# Tuning an antibody against a DUF1963 protein

The target is a DUF1963 domain-containing protein from an unclassified Sphingomonas, possibly just one domain of it: MLSIRDTPALHRALNTALPPDLRNLLIRRSEQVTGQGDYDFADLAHFIVIEPDDTVPALEREAGVPLTTDPCFEFIERHPGGWLEAVMILSDDGFGLAFFLPDDALDPQLRSLFD

The starting antibody Fv, numbered sequentially along its heavy (H:) and light (L:) chains, is: VH: QVQLTESGPGLVAPSQSLSITCTVSGFSLTDKGVHWVRQPPGKGLEWLVVIKKNGKKFYNSALKSRLSISKDNSKSQVFLKMNSLQTDDTAMYYCARGSTMDYWGQGTTLTVSS VL: DIELTQSPATLSVTPGDSVSLSCRASQSVSQVLHWYQQKSHESPRLLIKYAKQLESGIPSRFSGSGSGTDFTLSINSVETEDFGMYFCQQNLGLPPTFGGGTKLEIK

All structures and binding effects here are predicted by computation, not measured.

1. What does H:Lys52Phe do in CDR-H2, where the lysine rests against the target's Asp93? The change is predicted to be neutral and is not kept. The ring adds contact with target Leu44, but H:Lys53 stops packing against Asp93, so gain and loss may cancel.

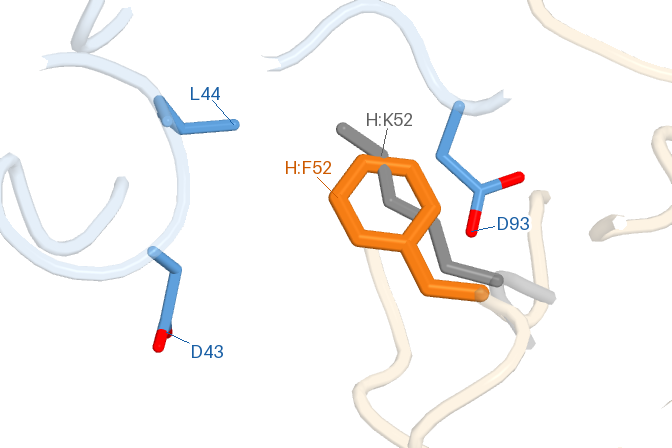
H:Lys52Phe near target Asp43, Leu44 and Asp93, with the old side chain gray, the new one orange and the target blue. In every panel, a dashed line is a polar contact in that particular model; only those that persist from model to model count as bonds in the text.

2. How does H:Phe58Tyr fare, adding a hydroxyl to a CDR-H2 ring that lies against target Tyr39, Asp43 and Leu44? It scores below the starting design. Tyrosine keeps Tyr39 and hydrogen-bonds to Asp43, but that apparently does not repay the lost packing on Asp43 and Leu44.

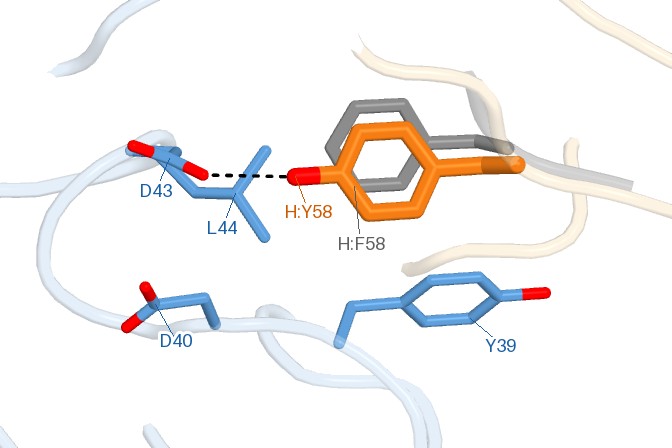
H:Phe58Tyr beside target Tyr39, Asp43 and Leu44.

3. What about H:Tyr59Ser/L:Leu94Asp? H:Tyr59 hydrogen-bonds through its backbone to target Tyr39, while L:Leu94 in CDR-L3 packs against Tyr39 and Leu44 and pairs backbones with Gln32. The mutant is predicted to be strongly deleterious and cannot be placed reliably on the target. A charge on that hydrophobic patch could be costly, though neither change is isolated.

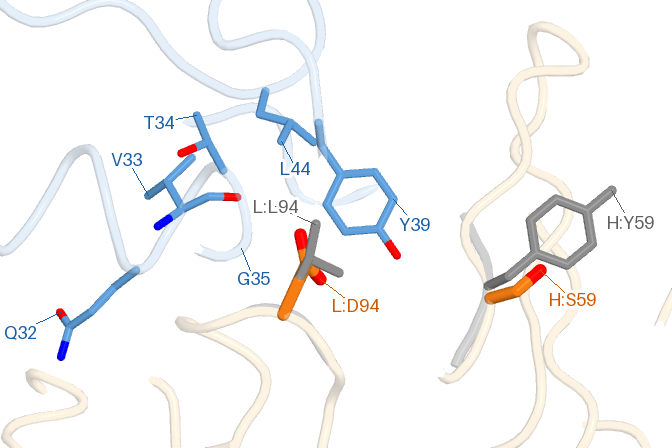
H:Tyr59Ser/L:Leu94Asp, with target Gln32, Tyr39 and Leu44.

4. What follows from H:Phe58Gly, which removes the ring from Tyr39, Asp43 and Leu44? It is expected to reduce affinity sharply. Glycine only grazes Tyr39, suggesting that the ring's packing holds much of this site together.

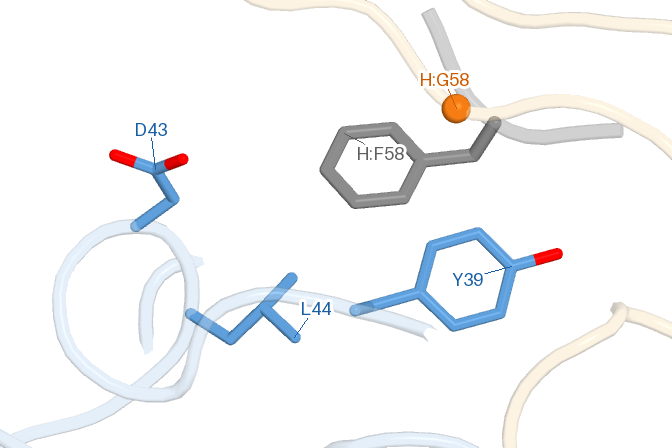
H:Phe58Gly near target Tyr39, Asp43 and Leu44.

5. How does L:Leu92Phe affect CDR-L3, where leucine leans on target Arg29? The mutant scores far below the starting design. Its binding mode is too uncertain to interpret, though the rigid ring may not fit.

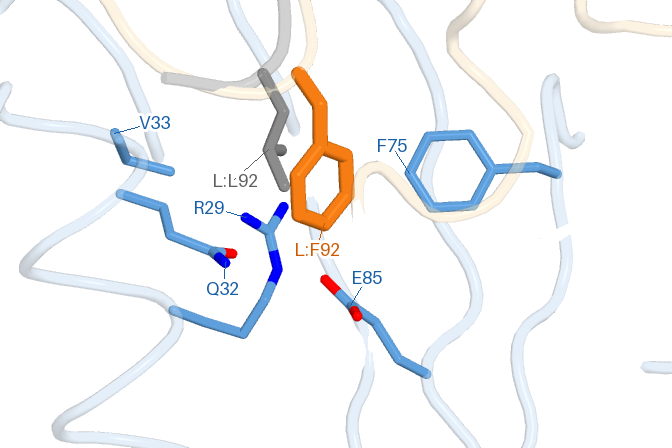
L:Leu92Phe among target Arg29, Gln32 and Phe75.

6. What happens with L:Ser30Trp in CDR-L1, where serine touches target Phe75 and hydrogen-bonds to Glu77? A large drop in affinity is predicted. No dependable arrangement emerges, perhaps because tryptophan is too bulky here.

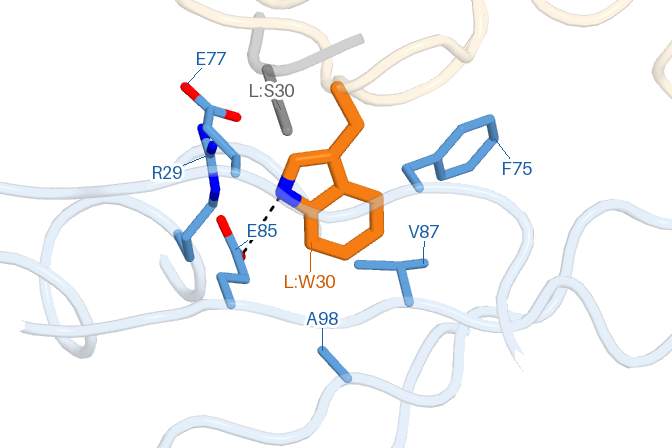
L:Ser30Trp near target Arg29, Phe75 and Glu77.

7. And H:Lys32Asn/L:Ser30Asp? The CDR-H1 lysine forms a salt bridge with target Asp92, and the serine meets Phe75 and Glu77. The pair is predicted to be beneficial and becomes the working design. H:Asn32 touches Asp92 without the bridge, L:Asp30 forms a bridge to target Arg29, and L:Gln31 gains a hydrogen bond to Glu77. These new bonds may outweigh the aspartate's closeness to negative Glu77 and Glu85, but neither change can take sole credit.

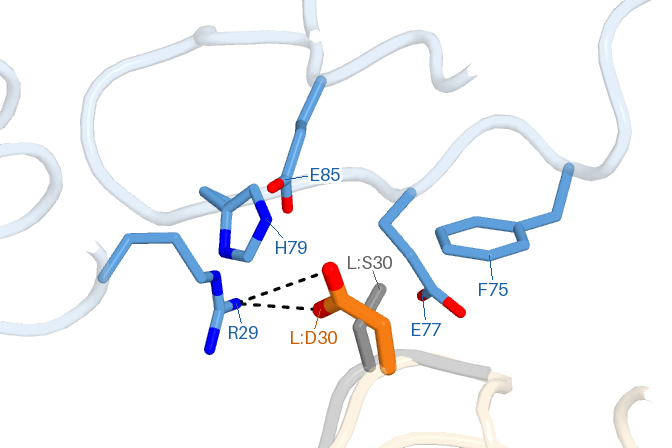
L:Ser30Asp with target Arg29, Phe75, Glu77 and Glu85.

8. Where does H:Asn32Ser lead, shortening the side chain that rests on Asp92? It is expected to enhance affinity and joins the working design. Serine hydrogen-bonds to Asp92, so its short hydroxyl seems better placed than the amide.

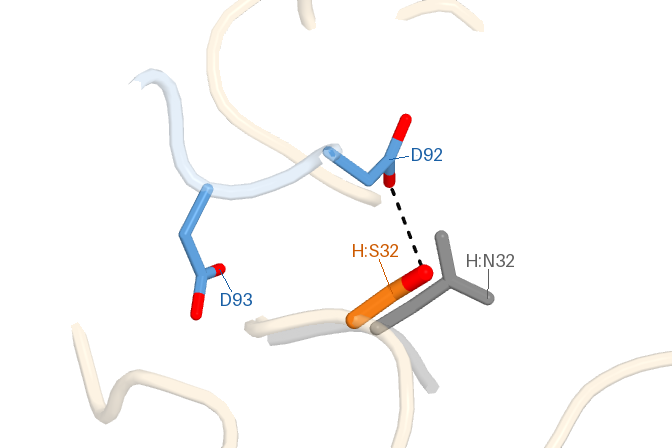
H:Asn32Ser beside target Asp92 and Asp93.

9. What is the effect of L:Gln31Met/L:Tyr50Lys? The glutamine contacts Phe75 and Glu77, and the CDR-L2 tyrosine packs against target Glu74 and Ile89. The mutant scores far below the working design. Lysine forms a salt bridge with Glu74 but leaves Ile89, methionine finds no stable partner, and L:Gln53 loses its hydrogen bond to Glu74. The bridge evidently cannot cover the combined losses.

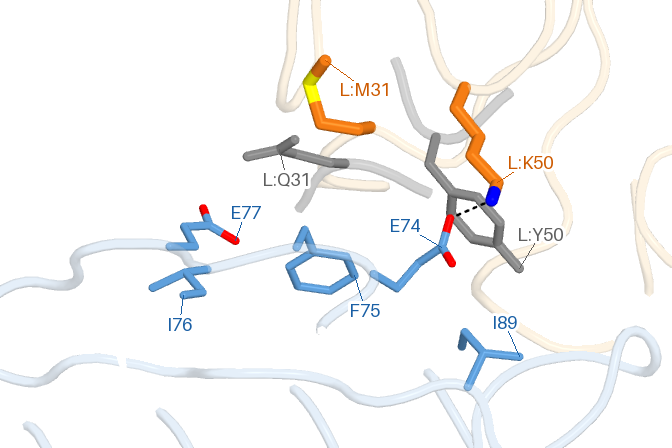
L:Gln31Met/L:Tyr50Lys facing target Glu74, Phe75, Glu77 and Ile89.

10. How does H:Gly98Ser/L:Tyr50Val compare? The CDR-H3 glycine merely brushes Asp92, while the tyrosine covers Glu74 and Ile89. The pair is predicted to be highly deleterious. Both new residues make only faint contact, and hydrogen bonds from H:Ser32, H:Lys53 and L:Gln53 disappear. The missing ring is a plausible cause, though the serine may also disturb its neighbors.

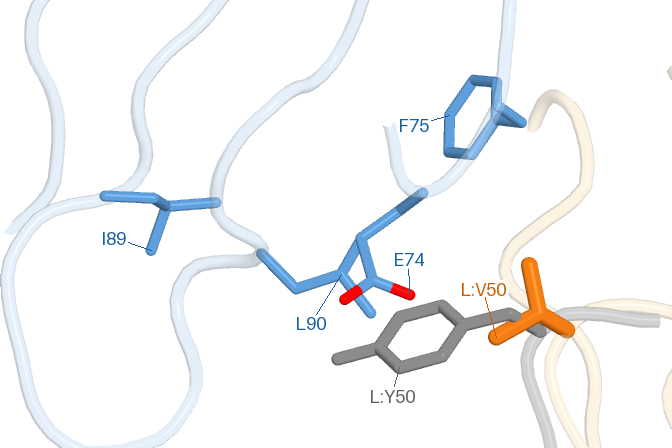
L:Tyr50Val near target Glu74, Phe75, Ile89 and Leu90.

11. What does H:Tyr59Val do to a CDR-H2 position that binds Tyr39 through its backbone? It is expected to reduce affinity. The hydrogen bond survives, so the contacts do not explain the drop.

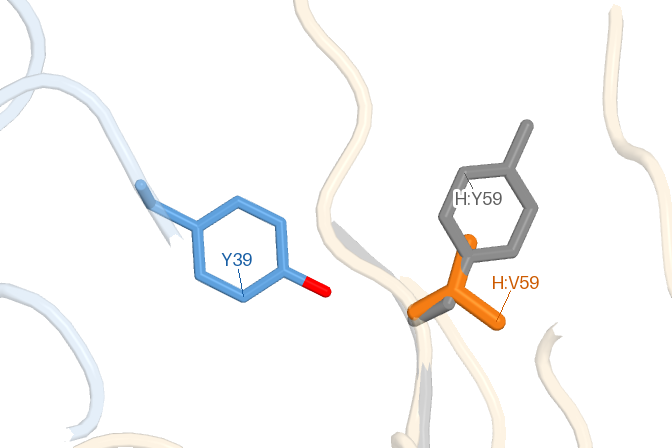
H:Tyr59Val beside target Tyr39.

12. What comes of L:Leu94Arg, replacing the leucine that sits on Tyr39 and Leu44? This mutant scores far below the working design. Arginine keeps Tyr39 and the backbone bond to Gln32 but trades Leu44 for target Val33. The patch probably prefers a compact nonpolar partner.

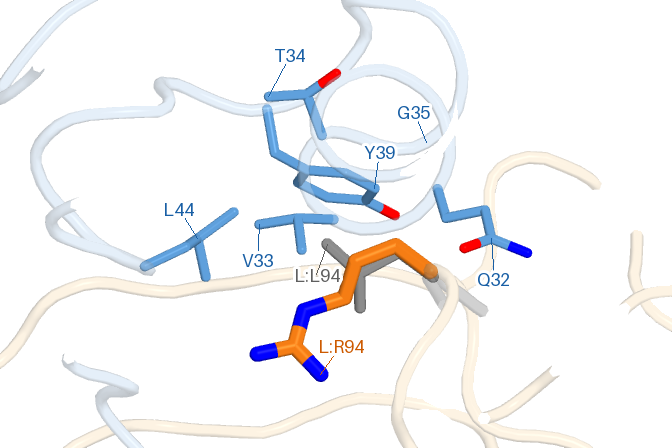
L:Leu94Arg with target Gln32, Val33, Tyr39 and Leu44.

13. How about H:Lys52Trp, given that the lysine now both packs against Asp93 and hydrogen-bonds to its backbone? The change is predicted to be beneficial and enters the working design. Tryptophan gives up the bond but spans target Leu44, Asp93 and Phe95. Reaching Phe95, which phenylalanine did not do in the earlier background, may make the difference.

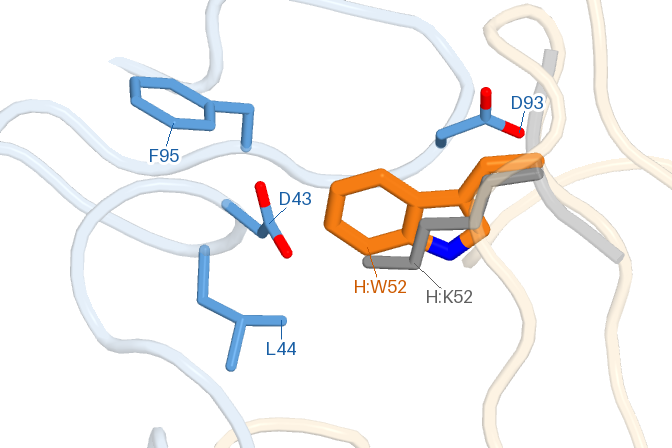
H:Lys52Trp with target Leu44, Asp93 and Phe95.

14. What happens when H:Lys56Leu replaces the CDR-H2 lysine that forms a salt bridge with Asp43? Predicted affinity falls steeply. Leucine still touches Asp43, so the positive charge is likely what matters.

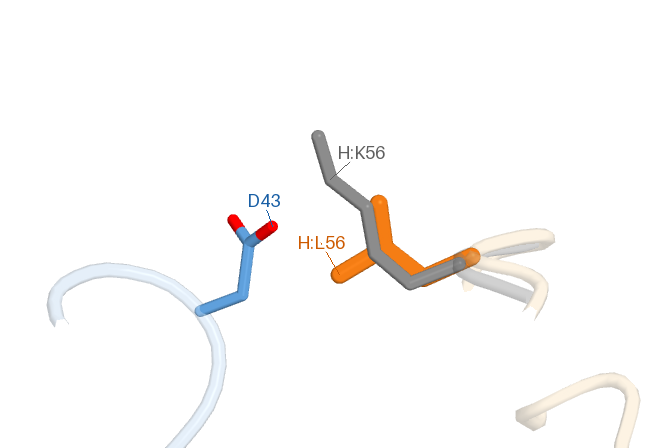
H:Lys56Leu next to target Asp43.

15. How does H:Lys53Arg/H:Phe58Trp perform? The lysine packs against Asp93 and bonds to it through its backbone, while the phenylalanine now rests on Tyr39 and Leu44. The mutant scores well below the working design, by a large margin. Arginine adds a salt bridge to Asp93, but tryptophan loses Leu44. That loss echoes the other changes at H:58, although arginine could share the blame.

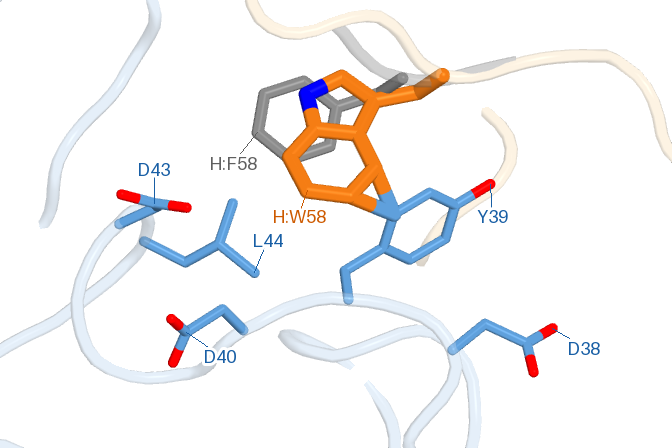
H:Phe58Trp near target Tyr39, Asp43 and Leu44.

16. What does H:Tyr59Phe mean for the position whose backbone bonds to Tyr39? It is predicted to be neutral and is not adopted. The bond remains and the hydroxyl seems dispensable. Given the valine result, the ring may support the antibody's local shape.

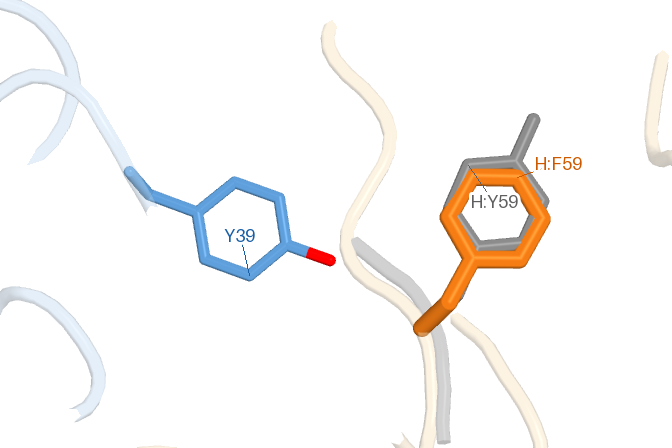
H:Tyr59Phe beside target Tyr39.

17. What results from H:Ser99Tyr/L:Gln31Met? The CDR-H3 serine touches Asp93 and bonds to the Asp92 backbone through both its backbone and its hydroxyl, while the glutamine contacts Phe75 and Glu77. The pair is expected to reduce affinity greatly. Tyrosine reaches target Ile89 and Gly94, but the hydroxyl bond to Asp92 goes, as do the bonds from L:31 to Glu77 and from L:Gln53 to Glu74. Extra packing seems a poor substitute, though the two effects cannot be separated.

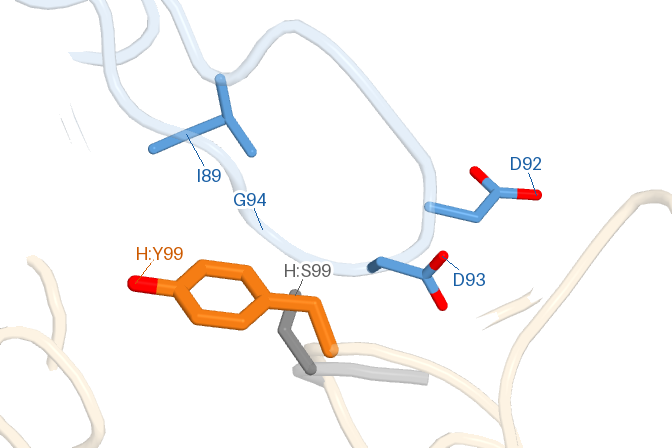
H:Ser99Tyr with target Ile89, Asp92, Asp93 and Gly94.

The best design is mutant 13, which carries H:Lys32Ser/H:Lys52Trp/L:Ser30Asp, has a confidently predicted interface and scores far above the start: VH: QVQLTESGPGLVAPSQSLSITCTVSGFSLTDSGVHWVRQPPGKGLEWLVVIWKNGKKFYNSALKSRLSISKDNSKSQVFLKMNSLQTDDTAMYYCARGSTMDYWGQGTTLTVSS VL: DIELTQSPATLSVTPGDSVSLSCRASQSVDQVLHWYQQKSHESPRLLIKYAKQLESGIPSRFSGSGSGTDFTLSINSVETEDFGMYFCQQNLGLPPTFGGGTKLEIK

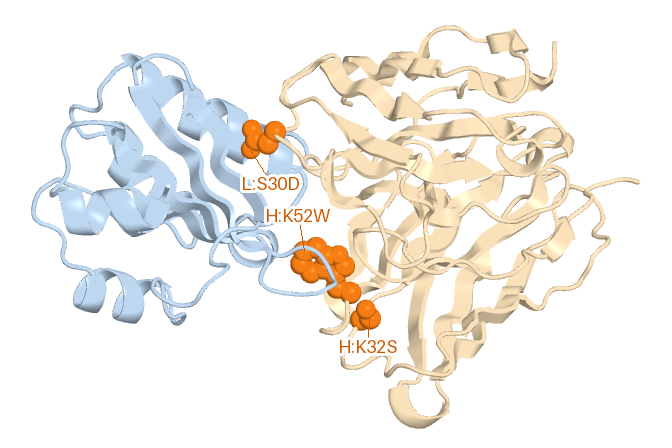
The final complex, with the target pale blue, the binder pale orange and the changed side chains as orange spheres.

For this target, the predictions favor hydrophobic cover around Tyr39, Leu44 and Phe95, supplied by tryptophan at H:52, phenylalanine at H:58 and leucine at L:94. Every mutant that gives up a contact with Leu44 scores lower. They also favor an aromatic ring at H:59 and leucine at L:92.

The target's acidic residues call for well-placed partners: lysine at H:56 for Asp43, and serines at H:32 and H:99 for Asp92. On the Glu74 to Glu77 strand, the favored set is L:Tyr50, L:Gln31, L:Gln53 and L:Asp30, which also pairs with Arg29. The evidence for H:Ser99, L:Tyr50, L:Gln31 and L:Asp30 comes from paired changes, and L:Gln53 is never varied.

The predictions argue against bulky rings at L:30 or L:92, charge at L:94, and giving up established packing for a new hydrogen bond or salt bridge.